# Mutations in a minibinder designed against a YcnI-like protein

The starting design is a largely helical minibinder of 77 residues, modelled against a YcnI-like domain-containing protein. All structures and binding outcomes described here are computed predictions, and none comes from an assay.

Target sequence: MNKYLLSAGAFFIGTSAAFAHITLETQEAPVGSTYKAVLRVPHGCEGKATTAVRVQIPEGAISVKPMPKPGWTLQTKKGRYEKSYQLYGEAVTSGVKEVDWSGGSLPDEFYDEFVFRGTLAADLPAGETLYFPVVQECEGAAERWIEIPAAGQDEDALENPAPGLKLLPKK

Starting design: MDIKAILDELDRLPPEEREIRIRELKEEFRRAIERIVRDPEDRARAFELLDRAFIPDGFLYYVTLYRLVQLLEAAQQ

Predicted starting complex, target first:
Amino acid sequence: MNKYLLSAGAFFIGTSAAFAHITLETQEAPVGSTYKAVLRVPHGCEGKATTAVRVQIPEGAISVKPMPKPGWTLQTKKGRYEKSYQLYGEAVTSGVKEVDWSGGSLPDEFYDEFVFRGTLAADLPAGETLYFPVVQECEGAAERWIEIPAAGQDEDALENPAPGLKLLPKK
Amino acid sequence: MDIKAILDELDRLPPEEREIRIRELKEEFRRAIERIVRDPEDRARAFELLDRAFIPDGFLYYVTLYRLVQLLEAAQQ
């Protein structure tokens, strides 16, 4: 028992890195559902304040609406989706592809959240992970949470993983 | 190849200098793809990624560049 508890000492390796990363608050959701994405920002870049949070919306997250944030400028970039999706019997072929909050200041010692809502397309592959790459800009520095594991790659080994959402089967 | 260093450099360059540097990087990547990627289908995918990696449309090229570097690193094994 104690030898196997000592091998669980790997929990020391993961704790600091997890607190450093931008992550989603809810990390799993069913395909076909409305999903509220809460990006957790636990600190700045190299001790500097966060001044922008930019999010790439992956294919299959559709009908995205970001939440305005007091003290920040919110902009979106819209585009065509690669596929036509069906939502409530209607074709959805375009929408928000990037969400940008900028012009604010989140000091390194404070925590904040950046929020958007959307729909997870019903034909997304359950059992896979959907990634939301994030660029965090600070004064004179940046952290780029853009790494996506290759097939079979240990996601815990990535230095700057993109926030991930495990796709569950449709309810 | 150090993606963070590349992106940090591009982000701090003025637009005209950034455009010149991007042209240089594209040629460096083109030669690397030709040298490293042997499989024709993978090579075609690498060139498609390269064509999109430096289109300044939001931050989309950051992720595309990451994917291209990931493909090159896998091909070197």
């Amino acid at each position: 028992m104690n030898k196997y508890l000592l091998s669980a000492g790997a929990f020391f390796i993961g704790t600091s890195a997890a607190f450093a990363h931008i992550t989603l608050e809810t990390q799993e959701a069913p395909v076909g559902s409305t999903y509220k994405a809460v990006l957790r920002v636990p600190h700045g870049c190299e001790g500097k304040a966060t001044t922008a949070v930019r999010v790439q919306i992956p294919e299959g997250a559709i009908s995205v609406k970001p939440m305005p944030k007091p003290g920040w400028t919110l902009q979106t970039k819209k585009g065509r989706y690669e596929k036509s999706y069906q939502l409530y019997g209607e074709a959805v072929t375009s929408g928000v592809k990037e969400v940008d909050w900028s012009g604010g200041s989140l000091p390194d010692e404070f925590y904040d959240e950046f929020v958007f809502r959307g729909t997870l397309a019903a034909d997304l592959p359950a059992g896979e992970t959907l990634y939301f790459p994030v660029v965090q800009e600070c004064e004179g520095a940046a952290e780029r949470w853009i790494e996506i594991p290759a097939a079979g790659q240990d996601e815990d080994a990535l230095e700057n993983p993109a926030p991930g959402l495990k796709l569950l089967p449709k309810k | 190849m150090d993606i963070k260093a590349i992106l940090d450099e591009l982000d701090r360059l003025p637009p005209e200098e950034r455009e010149i540097r991007i042209r240089e990087l594209k040629e460096e990547f083109r030669r690397a793809i030709e040298r490293i990627v042997r499989d024709p289908e993978d090579r075609a995918r690498a060139f498609e990624l390269l064509d999109r990696a430096f289109i300044p449309d939001g931050f989309l090229y950051y992720v595309t560049l990451y994917r291209l570097v990931q493909l090159l690193e896998a091909a070197q094994q």

Binder helix 1 lies against target R144, with L7 touching the side chain, D8 and D11 forming salt bridges, and the like-charged K4 nearby. In binder strand 2, F59 and L60 meet the region around target Q56, and F59 makes a backbone hydrogen bond to target E98. Helix 4 lays Y62, V63 and Y66 across a patch that includes target P133, V135, I146 and I148.

Each step mutates the working design, the best so far, and is compared with it. Mutated positions are always the binder's.

## 1. Position 63

The mutation V to A at position 63, in helix 4, is predicted to bind much more tightly. The valine rested against target Q56, P133 and I146, whereas the alanine only grazes target Y131, P133, I146 and I148. The binder repositions: I3 reaches target I146, and F59 exchanges target R54, V55 and V135 for K97. Removing the branched side chain may let the helix settle into a better fit. A63 is carried forward in the working design.

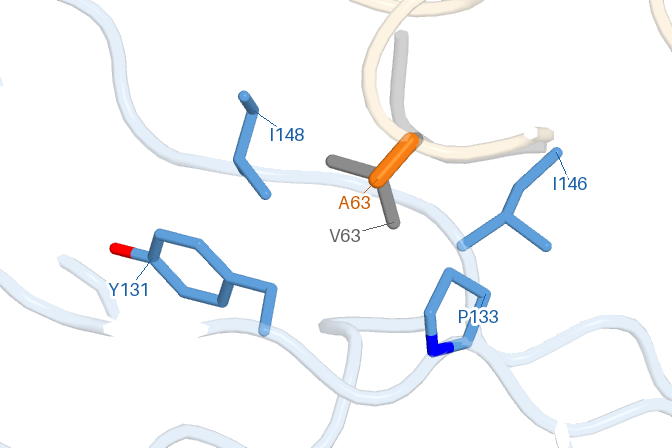
V to A at position 63 near target Y131, P133, I146 and I148, with the old binder laid onto the new pose; old side chains are gray, new ones orange and target residues blue. These views use one predicted model apiece and draw its polar contacts as dashes; the text counts only contacts that most of the models share.

## 2. Position 59

The calculation strongly disfavors F to W at position 59, in strand 2. The tryptophan retains the phenylalanine's contact with target K97 and adds target K77 and E98. Broader contact does not help here, perhaps because the larger ring fits less comfortably among these charged side chains.

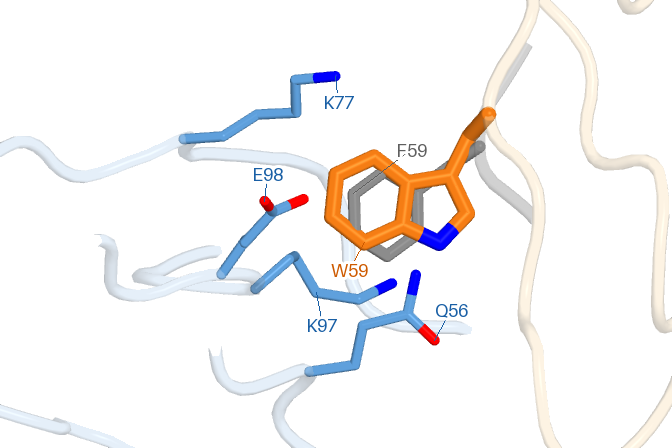
F to W at position 59, with target Q56, K77, K97 and E98.

## 3. Positions 52, 61 and 62

Together, R to M at position 52, Y to L at position 61 and Y to F at position 62 are predicted to bind far more weakly. In helix 3, M52 still touches target E82 but cannot form the arginine's salt bridge. The loop residue L61 gives up the tyrosine's close fit against target Q56 and P58. In helix 4, F62 keeps the backbone hydrogen bond to target Q56 but, lacking a hydroxyl, loses the bond to target R54. The binder also moves, and no single mutation can be blamed.

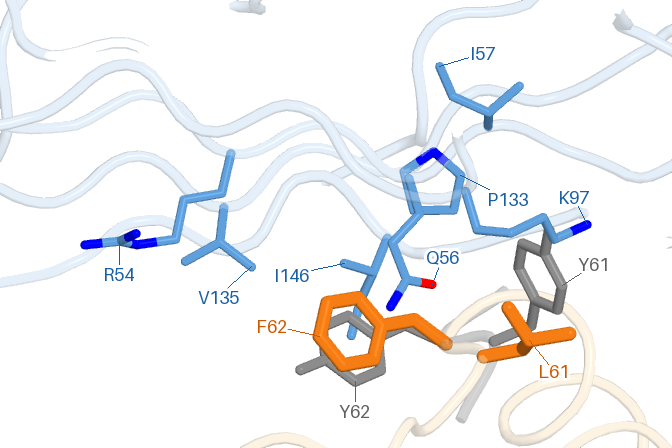
Y to F at position 62 and Y to L at position 61, with target R54, Q56, K97 and their neighbors.

## 4. Position 61

With Y to N at position 61, predicted binding is essentially unchanged. The asparagine only brushes target Q56 and leaves target P58, while binder F59 gains target K77 and binder Y62 gains target P133. The ring at this loop position appears dispensable, possibly because its neighbors compensate. The working design keeps Y61.

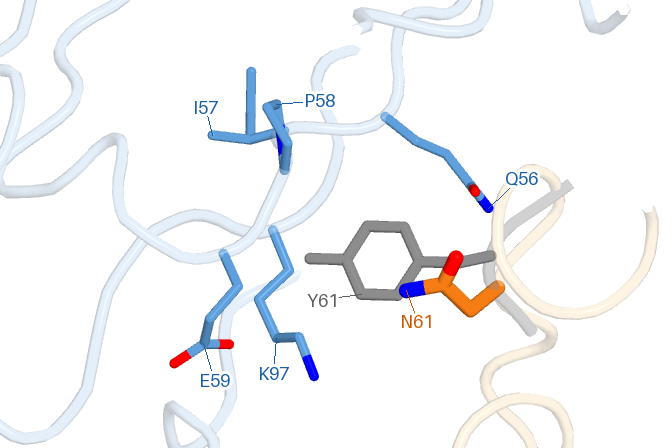
Y to N at position 61, with target Q56, P58 and nearby residues.

## 5. Positions 8, 18 and 62

This step combines D to E at position 8, R to I at position 18 and Y to Q at position 62, and is heavily disfavored by the calculation. The variant cannot be placed reliably, so its contacts are unknown. Previously, D8 paired with target R144, R18 in helix 2 sat near the like-charged target K77, and Y62 covered target Q56, V135 and I146. Losing that aromatic cover is a plausible but unisolated cause.

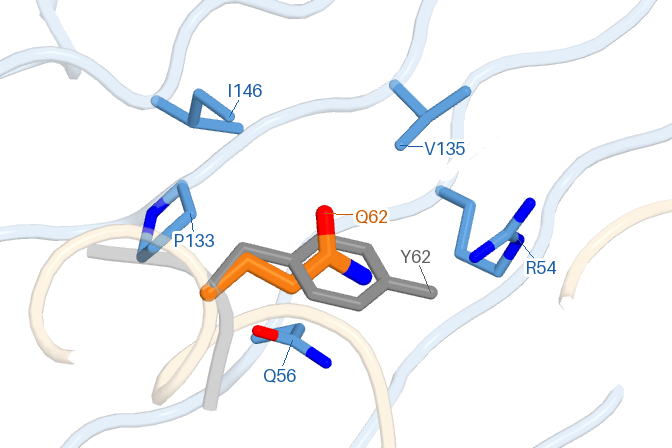
Y to Q at position 62, laid onto the earlier design's pose, with target R54, Q56, P133, V135 and I146.

## 6. Positions 3, 61 and 67

Weaker binding is predicted for I to V at position 3, Y to D at position 61 and R to Q at position 67. V3 in helix 1 and Q67 in helix 4 preserve the contacts with target I146 and I148, respectively. D61 leaves target P58 and hardly reaches target Q56. Since the similarly sized asparagine was tolerated, the negative charge is a suspect, although the other mutations may contribute.

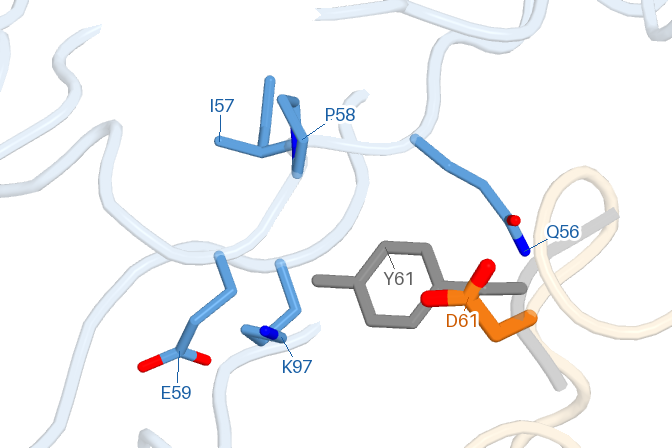
Y to D at position 61, with target Q56, I57, P58, E59 and K97.

## 7. Position 52

The calculation is indifferent to R to K at position 52. The lysine keeps the positive charge, but the salt bridge to target E82 fades to a marginal contact. That bridge therefore seems to contribute little, and R52 stays.

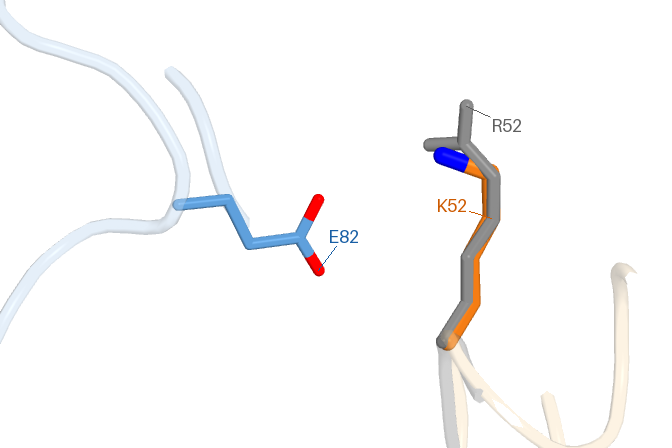
R to K at position 52, with target E82.

## 8. Positions 60, 61 and 66

A variant carrying L to M at position 60, Y to I at position 61 and Y to E at position 66 is predicted to bind much more weakly. No dependable arrangement emerges for the complex. In the working design, L60 bonds through the backbone to target Q56, Y61 rests on target Q56 and P58, and Y66 lies against target E147 and I148. A glutamate at 66 could be repelled by target E147, but its effect cannot be separated from the others.

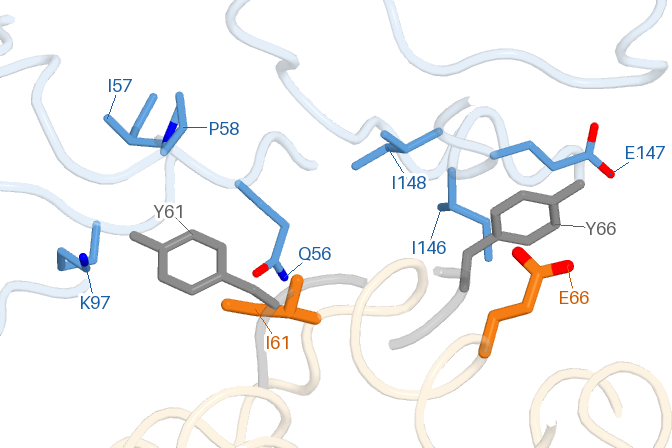
Y to I at position 61 and Y to E at position 66, with target Q56, P58, E147, I148 and their neighbors.

## 9. Position 59

F to A at position 59 sharply weakens predicted binding. The alanine loses the contact with target K97 and only skims target K77. Taken with the tryptophan result, this suggests a site that needs filling but limits size, with the phenyl ring probably well matched to the hydrocarbon stretch of the lysine.

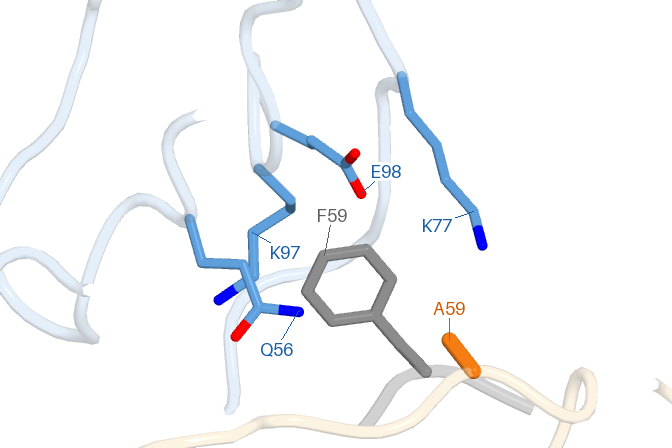
F to A at position 59, with target Q56, K77, K97 and E98.

## 10. Position 3

Changing I to E at position 3 is disfavored by the calculation. The isoleucine sat against target I146, which the glutamate scarcely reaches. A carboxylate is likely a poor partner for that nonpolar side chain.

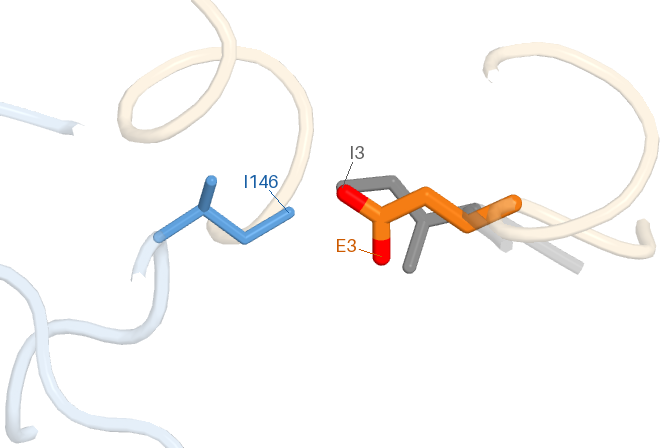
I to E at position 3, with target I146.

## 11. Position 3

For I to V at position 3, the calculation finds no appreciable difference. The contact with target I146 loosens here too, so the glutamate's penalty probably reflects its charge more than lost contact. Valine is also unlikely to explain step 6 by itself. The working design retains I3.

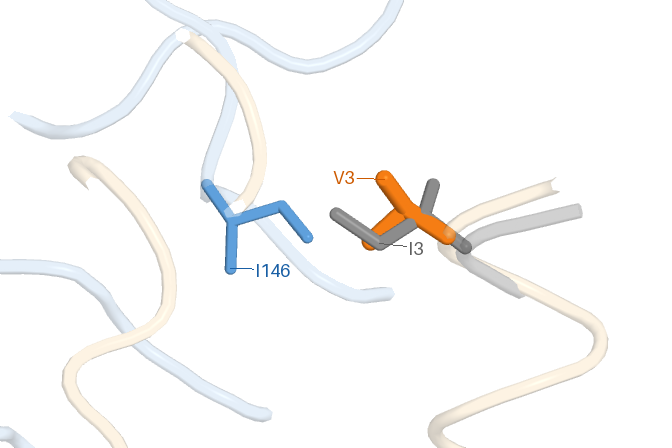
I to V at position 3, with target I146.

## 12. Position 60

Much weaker binding is predicted for L to A at position 60, in strand 2. The backbone hydrogen bond to target Q56 disappears and the binder shifts, pulling I3 off target I146 and F59 off target K97. Alanine has the same backbone groups, so the leucine side chain presumably holds the strand in position to bond.

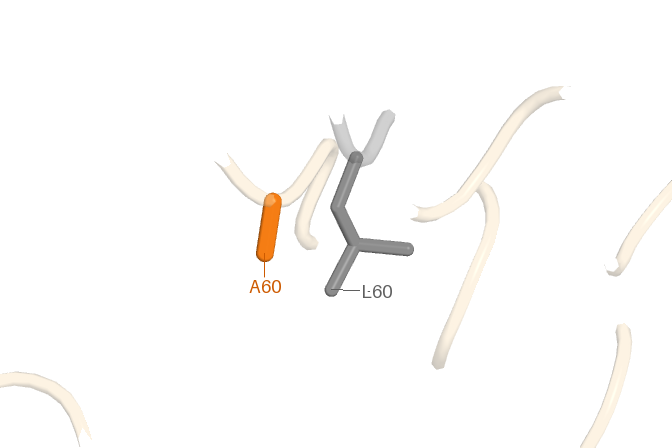
L to A at position 60, with no target residue close enough to be drawn.

## 13. Positions 7, 55 and 70

The combination of L to Y at position 7, I to H at position 55 and Q to E at position 70 is strongly disfavored by the calculation. Its placement on the target is uncertain. Beforehand, L7 touched target R144, I55 in strand 1 grazed target E82 and K97, and Q70 in helix 4 had no persistent partner. Crowding near target R144 is one possibility, but the contacts do not identify a cause.

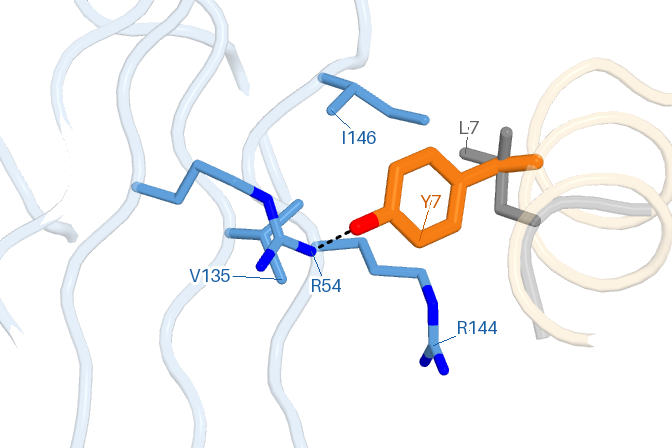
L to Y at position 7, with target R54, V135, R144 and I146.

## 14. Positions 3, 38 and 67

With I to L at position 3, R to K at position 38 and R to Q at position 67, the binder is predicted to bind more tightly. L3 touches target I146 more lightly than the isoleucine did, loop position 38 has no lasting target contact before or after, and Q67 lies against target I148 as the arginine did. Binder A63 now rests on target P133, hinting at closer seating of helix 4. The contacts do not show which mutation is responsible, and all three enter the working design.

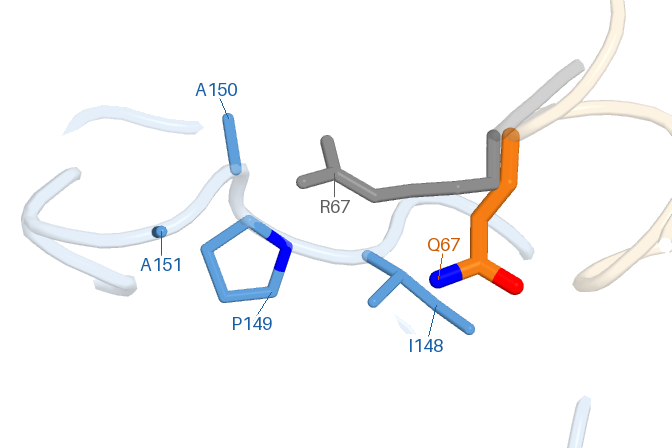
R to Q at position 67, with target I148, P149, A150 and A151.

## 15. Position 59

In this new background, F to W at position 59 is predicted to bind more weakly. The phenylalanine contacts target Q56 and K97, while the tryptophan keeps K97 and trades Q56 for target E98. The penalty is smaller than in step 2, but again suggests that the larger ring fits less well.

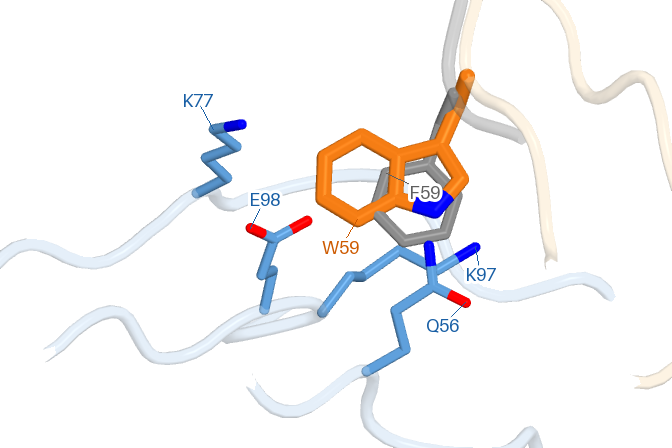
F to W at position 59, with target Q56, K77, K97 and E98.

## 16. Positions 59, 61 and 66

The calculation disfavors F to Q at position 59, Y to W at position 61 and Y to K at position 66 by a wide margin. It yields no trustworthy binding geometry. The mutations remove the ring of F59 from target Q56 and K97 and that of Y66 from target E147 and I148. They also replace Y61, which by now touches target Q56, P58 and P133 and hydrogen bonds to the backbone of target Y131. Losing F59 could be enough, given the alanine result, but the effects are not separated.

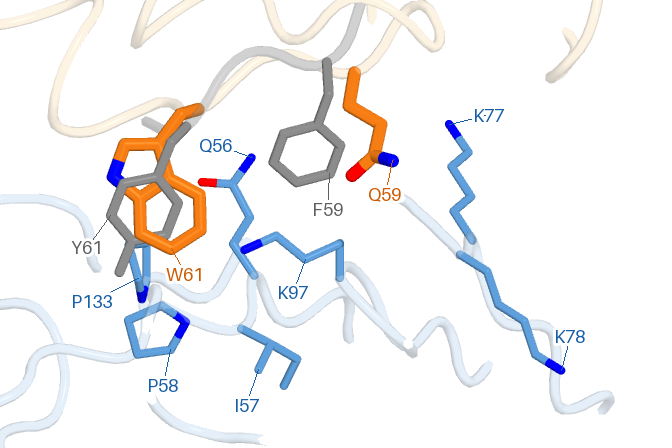
Y to W at position 61 and F to Q at position 59, with target Q56, P58, K97, P133 and their neighbors.

## The best design and what the target favors

The best design comes from step 14 and differs from the start by L3, K38, A63 and Q67. It is predicted to bind much more tightly than the starting design, with a confidently modelled interface.

Final design: MDLKAILDELDRLPPEEREIRIRELKEEFRRAIERIVKDPEDRARAFELLDRAFIPDGFLYYATLYQLVQLLEAAQQ

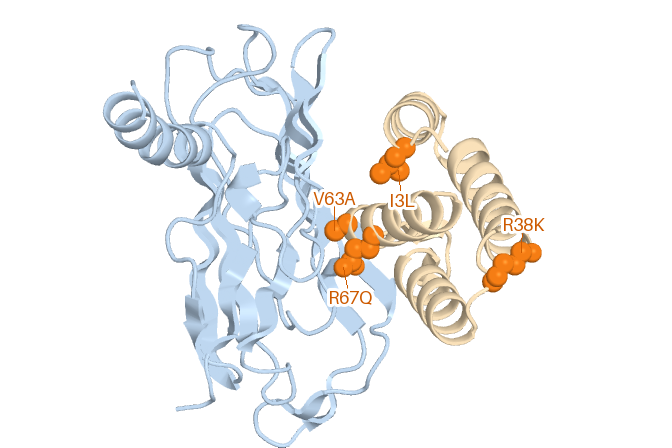
The final complex, with the target pale blue, the binder pale orange and side chains that differ from the start as orange spheres.

The predictions favor a small side chain at binder position 63, facing target P133 and I148, with alanine over valine the only isolated gain. In strand 2, they favor phenylalanine at 59 against target Q56 and K97, and leucine at 60, which appears to support the backbone bond to target Q56.

Binder Y62 and Y66 cover target V135 and I146 to I148, while L7, D8 and D11 engage target R144. Mutations at 7, 8, 62 and 66 appear only in disfavored combinations, so keeping the existing residues is prudent, though their individual importance is unresolved. Position 3 suits an aliphatic residue beside target I146. Lysine at 52 and asparagine at 61 are tolerated in the background tested.

The predictions argue against tryptophan or alanine at 59, alanine at 60, glutamate at 3 and, less certainly, aspartate at 61. Overall, they favor side chains sized to let the strand and helix 4 seat together over side chains that simply touch more of the target.